Designing a nanobody against ribosomal protein L22

The surface this binder covers is a patch of strands, loops and short helical stretches on 60S ribosomal protein L22 from a Candidatus Lokiarchaeota archaeon. The binder is a nanobody of 120 residues, with three variable loops, CDR1 to CDR3. Every structure here is computed, and every verdict on binding comes from those models rather than from measurement.

Target sequence: MSETKTITINIKASGTTSKWKDEYTNDLMRSISEMLPHVDVNRKGNELELTAPANFSNRTIKLRIKKFLHQKGLKDKFRPVSYRADDKIGYMVIEKKIIELSYY

Starting nanobody: QVQLQESGGGLVQPGGSLRLSCAASGSSSGFLLMGWYRQDPGKGRELVALIDLYGDADYAGSVKGRFTISRDNAKNTVYLEMSSLKPEDTAVYYCNAILEISEDEVEAFWGQGTQVTVSS

This is the structural model for those sequences.
């Protein structure tokens, strides 16, 4: 039996802002499924739950998210960041503009 | 380090209202996101609501129209106003805050939880 791990992609903006249409989340899910055949993807609300082999490189997921954002013309509005919490690890897609007001 | 303290939970009858508060301490910068998750016995934590620095909110479908999230950036405090409460809203509610550690990394912080019980 192969060991697996779960990687979470959290889409903060899914379903709430005009900048991120709900359909983009489904398009991202399709892109991951088509490009990463060893990764199973399920959508749970504003999250994508990825099941991958335990030795799969998480960085590959981040690069796929970045490429998706570029292809959709969203790279100037959103970015993936590494995400960790007690029970989840993976990436969060956040708006770029929020932090720049806090820095000089 | 960052600490989150929830308050405002309790017992309420169906149709009632509660206001949860969560104050964050231990960070001199603002949080990208603050929000609320809840956990039923025997289940994982589920998103209830999130709010960013600009006040843009995201809600779970089951609470949309009944719950309102807000934040006070000067106090690093997030609120959840819950109305039209139902027995299925019974859960431990956890405050969540997302701090940007670097341009490419965030860290989530959690409170200890506050019990909300909706029962007659």
């Amino acid at each position: 039996m192969s060991e697996t791990k779960t990687i979470t992609i959290n889409i903060k903006a899914s379903g709430t802002t005009s900048k991120w249409k709900d359909e983009y989340t489904n398009d991202l899910m399709r892109s991951i499924s088509e490009m990463l055949p060893h990764v199973d993807v399920n959508r749970k609300g504003n999250e994508l739950e990825l099941t991958a082999p335990a030795n799969f490189s998480n960085r590959t997921i981040k690069l796929r998210i970045k490429k998706f954002l570029h292809q959709k013309g969203l790279k100037d509005k959103f970015r993936p960041v590494s995400y960790r919490a007690d029970d989840k690890i993976g990436y969060m897609v956040i708006e770029k503009k929020i932090i720049e007001l806090s820095y000089y | 380090q960052v600490q989150l303290q929830e308050s405002g939970g309790g017992l309420v009858q169906p149709g009632g209202s509660l206001r949860l508060s969560c104050a964050a301490s231990g960070s001199s910068s603002g949080f990208l996101l603050m929000g609320w998750y809840r956990q039923d016995p025997g289940k994982g934590r589920e998103l209830v609501a999130l709010i960013d620095l600009y006040g843009d909110a995201d809600y779970a479908g089951s609470v949309k129209g009944r719950f309102t999230i807000s934040r006070d950036n000067a106090k690093n405090t997030v609120y959840l106003e819950m109305s039209s409460l139902k027995p299925e809203d019974t859960a431990v509610y956890y405050c969540n805050a997302i701090l940007e550690i670097s341009e490419d990394e965030v860290e989530a912080f959690w409170g200890q939880g506050t019990q909300v019980t909706v029962s007659s």

Residues are numbered sequentially along each chain, not by an antibody scheme. Mutations are always in the binder, and each mutant is compared with the parent, the best design so far.

Problem 1. Imagine a mutant that differs from the parent only by Y59H, in CDR2. How would its affinity compare? Solution. Predicted affinity is comparable, so the parent stays. Neither design settles into a reliable pose, leaving no contacts by which to judge the smaller, more polar ring.

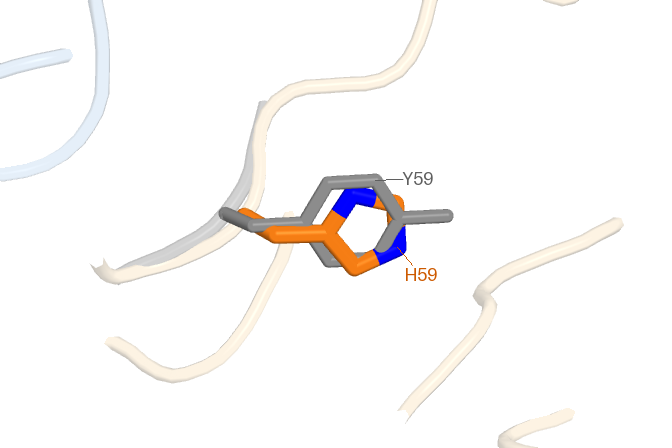
Y59H, with the old binder laid onto the new pose and no target residue near enough to draw; close-ups show old side chains in gray, new ones in orange and target residues in blue. Only one of the repeated predictions is pictured each time, with dashes for its possible hydrogen bonds; some don't hold up in repeat predictions, and the text doesn't count them.

Problem 2. If the binder carried V106T in CDR3, would binding get stronger? Solution. No, it is predicted to weaken, and V106 stays. Threonine keeps valine's branched shape but replaces a methyl with a hydroxyl. Lost hydrophobicity may be the cost, though both poses are too uncertain to show it.

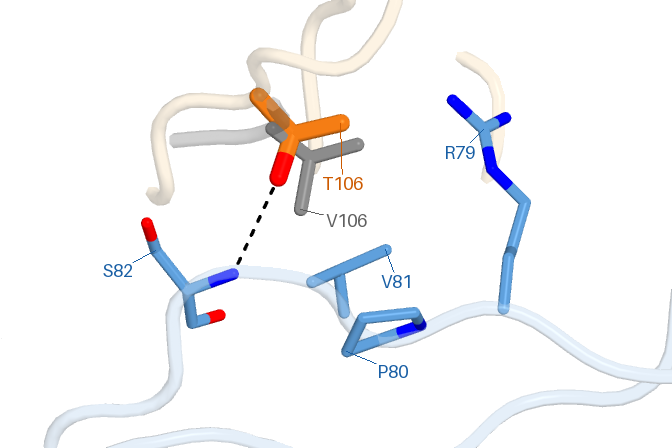
V106T with target R79, P80, V81 and S82, the old binder laid onto the new pose.

Problem 3. In which direction does E107R, in CDR3, move binding? Solution. The prediction shows no real movement, and the mutation is dropped. The charge reverses, but with neither design reliably docked, this says little about what the target prefers here.

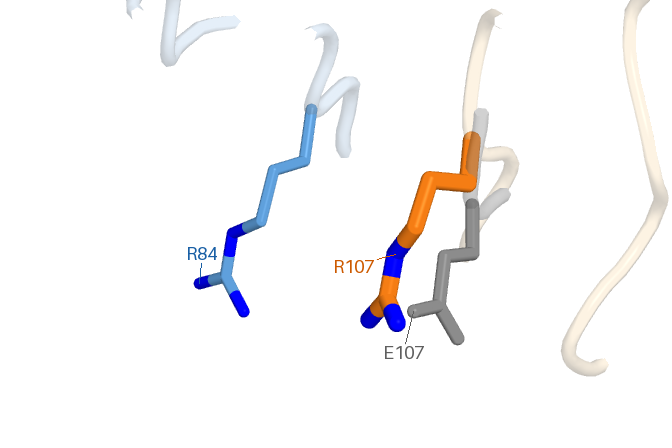
E107R with target R84.

Problem 4. Would S102T in CDR3 be a gain or a loss? Solution. It is a predicted gain, and the mutant becomes the parent. A credible pose now emerges, yet T102 makes no lasting contact with the target. Contacts do not explain the gain; perhaps the branched side chain steadies the loop.

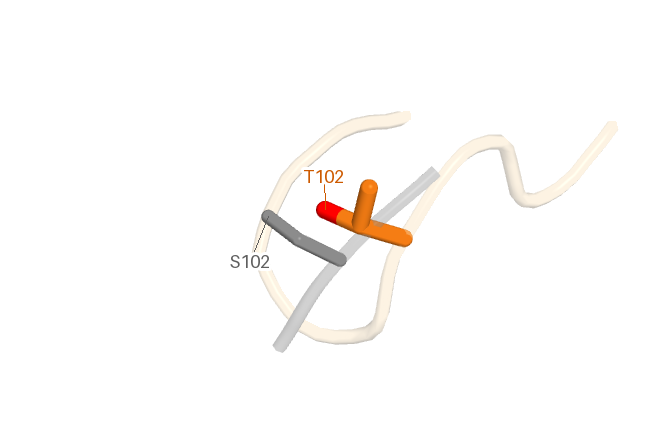
S102T, with no target residue close enough to be drawn.

Problem 5. Could E100Q in CDR3 cost the binder some grip? Solution. No, the modelled grip tightens greatly, and this mutant becomes the parent. The glutamate had no steady partner. Glutamine hydrogen-bonds to the backbone of target I99 and to target S102, and lies against target I99 and Y103. The pose shifts too: binder D58 gains hydrogen bonds to target T16 and S18, and binder E103 meets target Y103. The neutral amide probably helps because it can donate hydrogen bonds, which a carboxylate cannot.

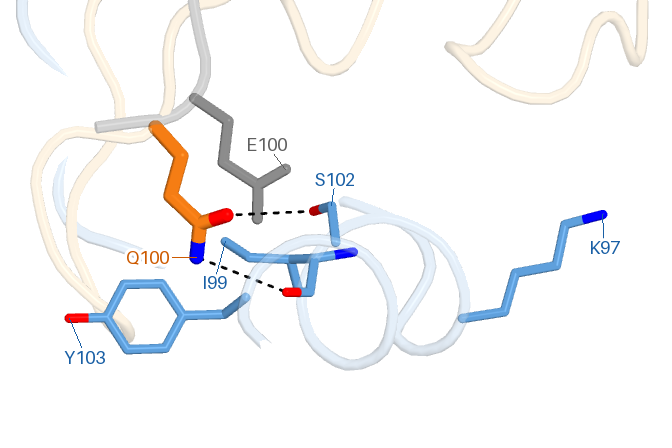
E100Q with target K97, I99, S102 and Y103.

Problem 6. Does E105R in CDR3 compromise binding? Solution. Yes, predicted binding falls sharply, so E105 stays. Both side chains rest on target S82, but glutamate also forms a salt bridge with target R84. That bridge disappears, as does the one from binder E107 to the same arginine, and binder L32 and D52 leave target I98. A positive charge beside target R84 likely unsettles this acidic stretch of the loop.

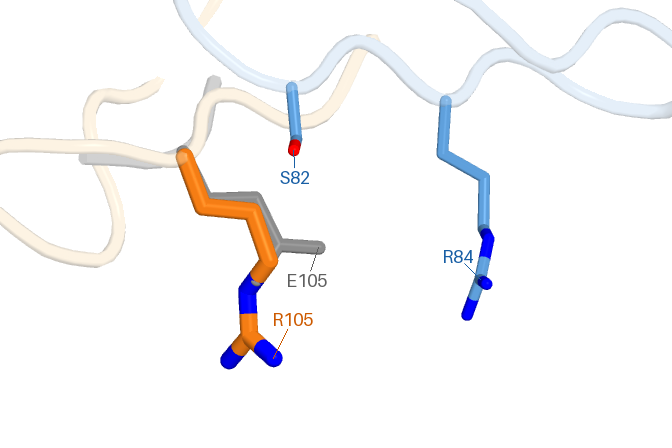
E105R with target S82 and R84.

Problem 7. How would affinity compare with both L32K and L33I in CDR1? Solution. It is predicted to be roughly unchanged, and neither is kept. K32 retains leucine's contact with target I98 and adds a salt bridge to target E100. I33 touches target K12, I94 and I98, just as leucine does. Elsewhere, binder D52 comes near the like-charged target E95, and binder D58 loses its hydrogen bond to target T16. Gains and losses may cancel.

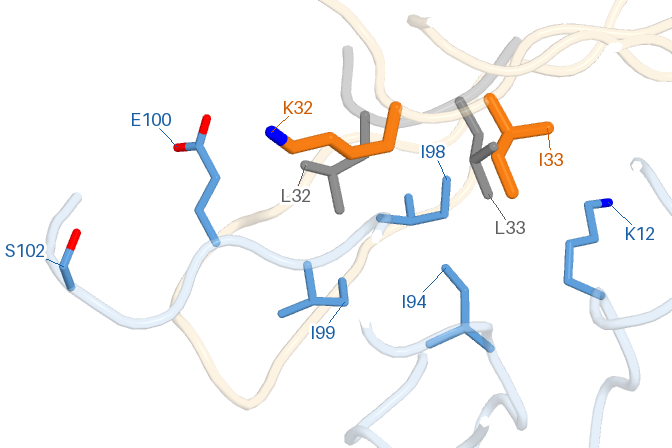
L32K and L33I with target K12, I94, I98, I99, E100 and S102.

Problem 8. Would A108G in CDR3 strengthen binding? Solution. No, computed binding stays about the same, and the parent stands. Glycine gives up alanine's contact with target Y83 but keeps the backbone hydrogen bond to target R84. Binder Y59 gains a backbone bond to target T16, while binder D56 loses its salt bridge to target K97. The methyl group appears dispensable.

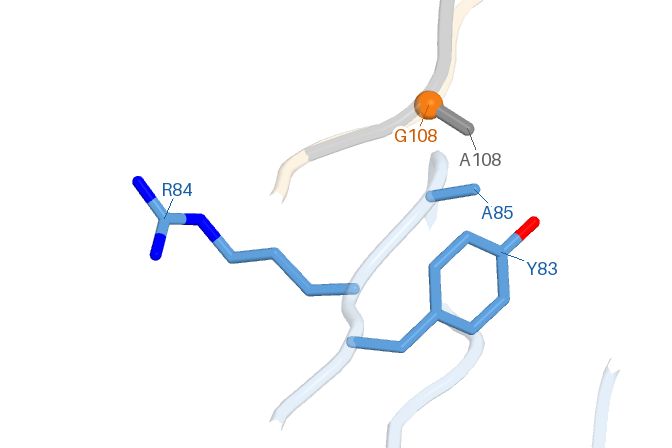
A108G with target Y83, R84 and A85.

Problem 9. Which way does binding move with L50W in CDR2 and A108F in CDR3? Solution. The prediction moves steeply downward, and both are discarded. W50 adds target I11 to leucine's contact with target K12. F108 keeps alanine's contacts and also reaches target N10, A85 and M92. However, binder D58 loses its hold on target T16 and S18. The bulky rings may prop the interface apart, although neither can be blamed individually.

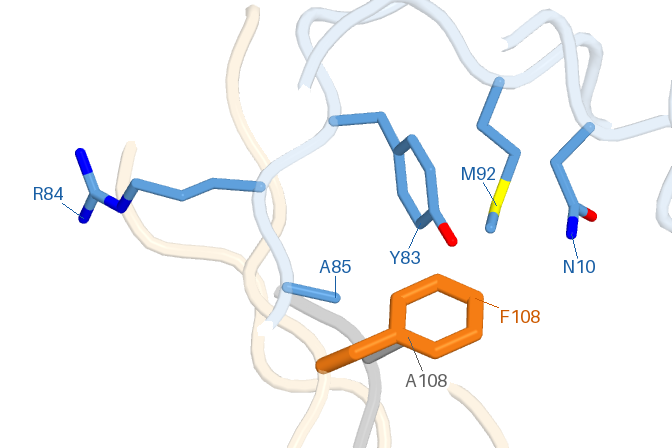
A108F with target N10, Y83, R84, A85 and M92.

Problem 10. Would L32Y in CDR1, together with the reversion T102S in CDR3, be a gain or a loss? Solution. The pair is a predicted loss and is not kept. Leucine sits against target I98, whereas tyrosine finds no stable partner. T102 only grazes target Y103, and serine loses even that. The salt bridge from binder D56 to target K97 also goes. Either mutation could contribute, and the reversion undoes an earlier predicted gain.

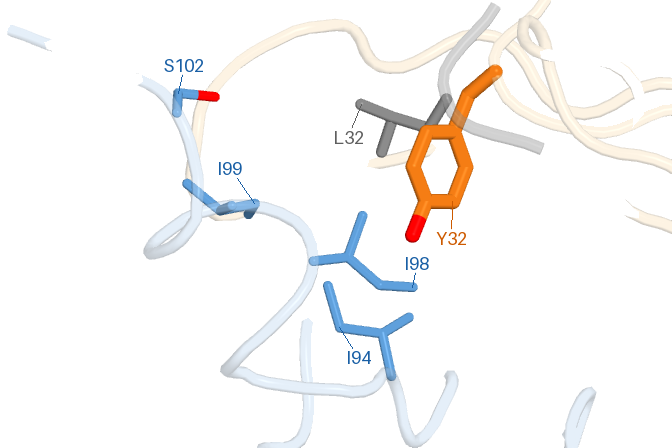
L32Y with target I94, I98, I99 and S102.

Problem 11. Could Y54G in CDR2 loosen the grip? Solution. No, the expected grip is much as before, and the parent stays. Removing the ring removes its contact with target L101, and binder D58 loses its hydrogen bond to target S18, while binder L32 picks up target I99. The tyrosine's contact seems to contribute little.

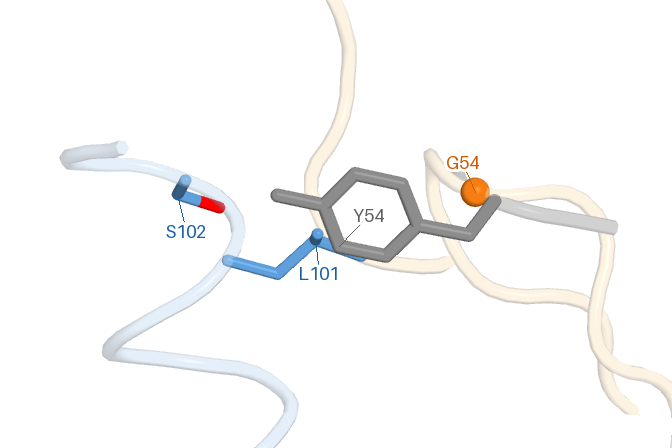
Y54G with target L101 and S102.

Problem 12. Do Q100W and I101Q, both in CDR3, compromise binding? Solution. Yes, severely in the prediction, and both are rejected. Tryptophan lies against target I99, S102 and Y103 but makes none of glutamine's hydrogen bonds. Binder position 101 only brushes target R84 with either side chain. The lost polar bonds at position 100 are the likelier cause, though the pair does not prove it.

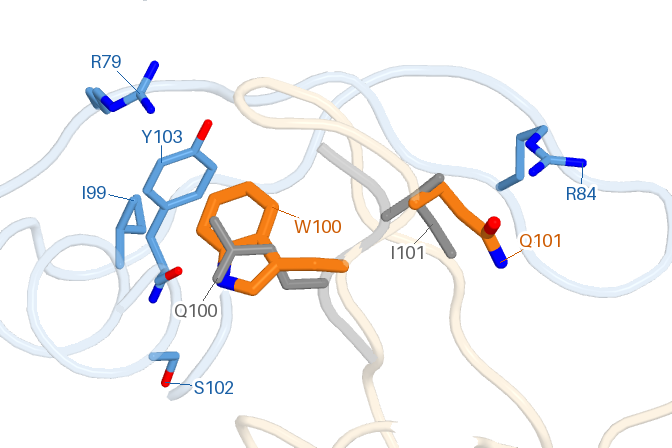
Q100W and I101Q with target R79, R84, I99, S102 and Y103.

Problem 13. Imagine combining L32K in CDR1 with A108G in CDR3. How would affinity compare? Solution. Predicted affinity is higher, and this mutant becomes the parent. K32 trades contact with target I98 for a salt bridge to target E100, whose backbone now hydrogen-bonds to binder Q100 as Q100 lets go of target S102. G108 leaves target Y83 but keeps its backbone bond to target R84. Since A108G alone made little difference, the lysine probably matters. Yet it brought no net gain alongside L33I, so its benefit may depend on context.

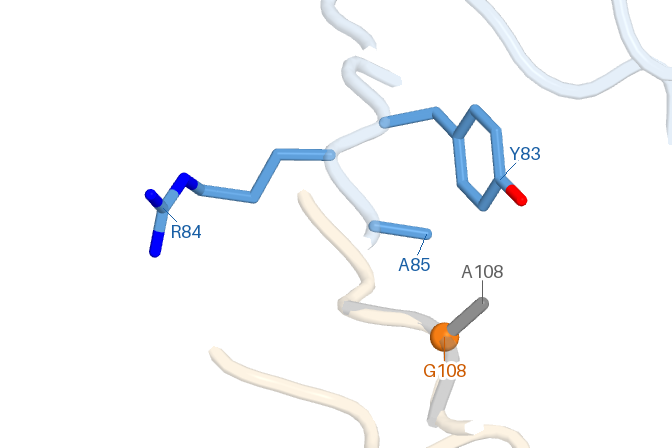
A108G with target Y83, R84 and A85.

Problem 14. If the binder carried I101L in CDR3, would binding get stronger? Solution. No, modelled binding is about the same, so I101 stays. Isoleucine has no persistent target contact in this parent, and leucine merely skims target R84. Swapping similar hydrophobic residues at the margin apparently matters little.

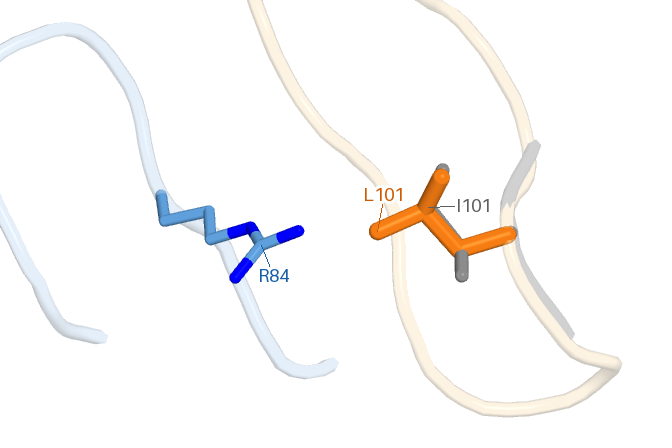
I101L with target R84.

Problem 15. In which direction does V106N, in CDR3, move binding? Solution. Predicted binding declines, and valine is retained. Its backbone pairs with target S82 and R84 while its side chain nestles against target V81, Y83 and M92. Asparagine keeps the pairing and the M92 contact, and adds a hydrogen bond to the S82 backbone, but loses V81 and Y83. The salt bridge from binder K32 also breaks. Together with V106T, this suggests that the site prefers a nonpolar side chain.

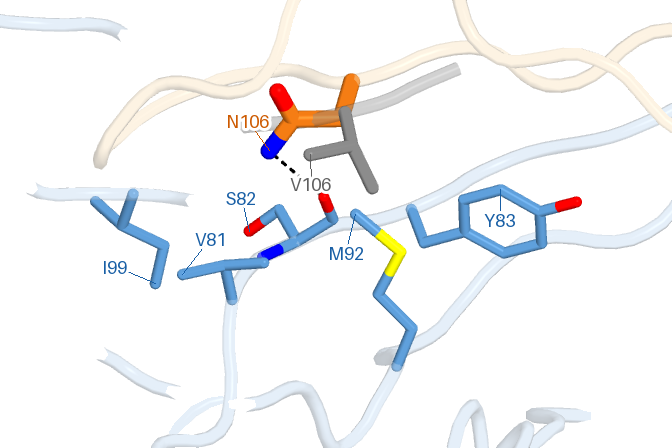
V106N with target V81, S82, Y83, M92 and I99.

Problem 16. Would I98V in CDR3 be a gain or a loss? Solution. Neither, by prediction, and the parent stands. Isoleucine touches target K12 and M92, while the shorter valine reaches only M92. The extra carbon seems unimportant while that hydrophobic contact remains.

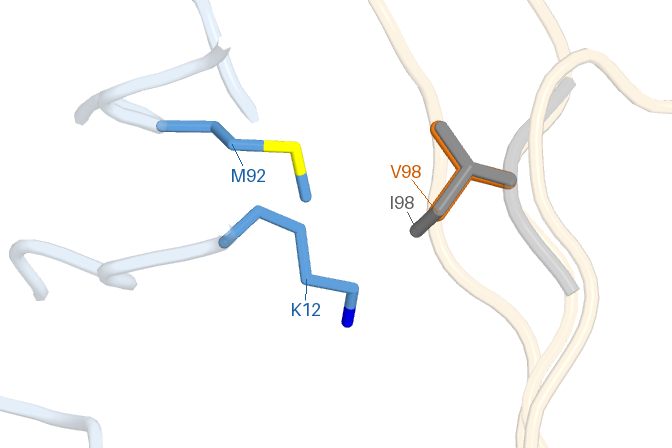
I98V with target K12 and M92.

Problem 17. Could E103R in CDR3 cost the binder some grip? Solution. No, the computed grip holds level, and the mutation is not adopted. Both residues hydrogen-bond through their backbone to target R79 and lean on target L101. A hydrogen bond to the backbone of target S102 gives way to one with that of target L101. Neither residue forms a salt bridge, which may be why charge matters little here.

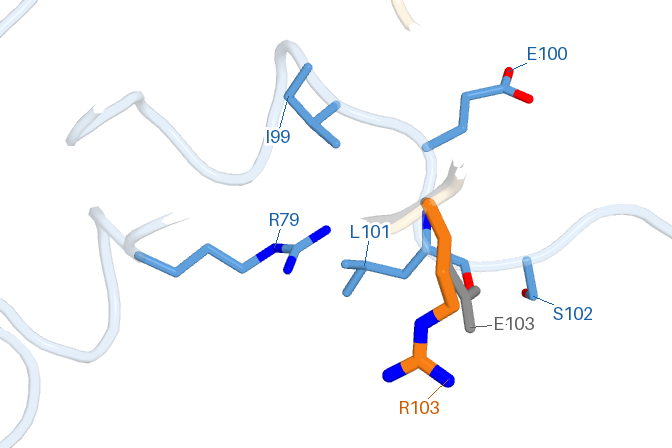
E103R with target R79, I99, E100, L101 and S102.

The best design overall is the mutant from Problem 13, carrying L32K, E100Q, S102T and A108G. It has a confidently modelled interface and is predicted to bind far better than the starting nanobody.

Final sequence: QVQLQESGGGLVQPGGSLRLSCAASGSSSGFKLMGWYRQDPGKGRELVALIDLYGDADYAGSVKGRFTISRDNAKNTVYLEMSSLKPEDTAVYYCNAILQITEDEVEGFWGQGTQVTVSS

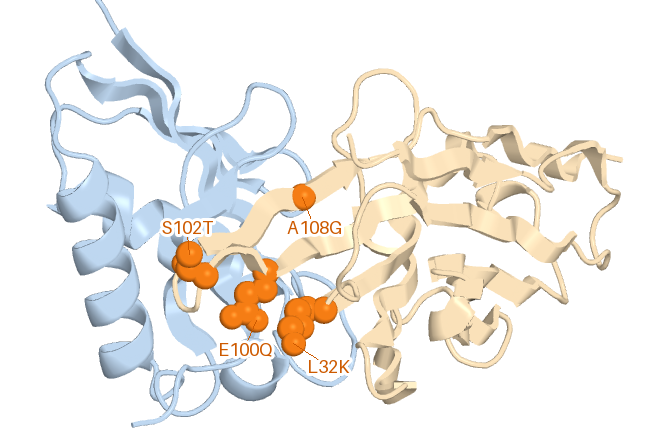
The final complex, with the target in pale blue, the binder in pale orange and side chains that differ from the start as orange spheres.

For this target, the predictions favor a CDR3 that lies along the strand containing target S82 and R84, pairing with it through the backbones of binder D104, V106 and G108. Binder position 106 suits a nonpolar side chain against target V81, Y83 and M92. The residues around it are acidic: binder D104 bridges to target K62 and R79, and binder E107 to target R84. Binder E105 is worth keeping too, although its own salt bridge is absent from the final model.

The models also favor a neutral hydrogen-bonding amide at binder position 100, beside target I99 and E100, and threonine over serine at binder position 102. Lysine at binder position 32, facing target E100, is favored when paired with glycine at 108. Less thoroughly probed support comes from binder L33, L50 and I98 packing around target K12, binder D56 bridging to target K97, and binder D58 and Y59 holding the target loop from T16 to K19. Binder positions 54, 101 and 103 tolerate the changes tried singly.

The predictions argue against arginine at binder position 105, polar residues at 106 and a return to glutamate at 100. They also warn against large aromatics at 32, 50, 100 and 108, though each of those appears only alongside another mutation.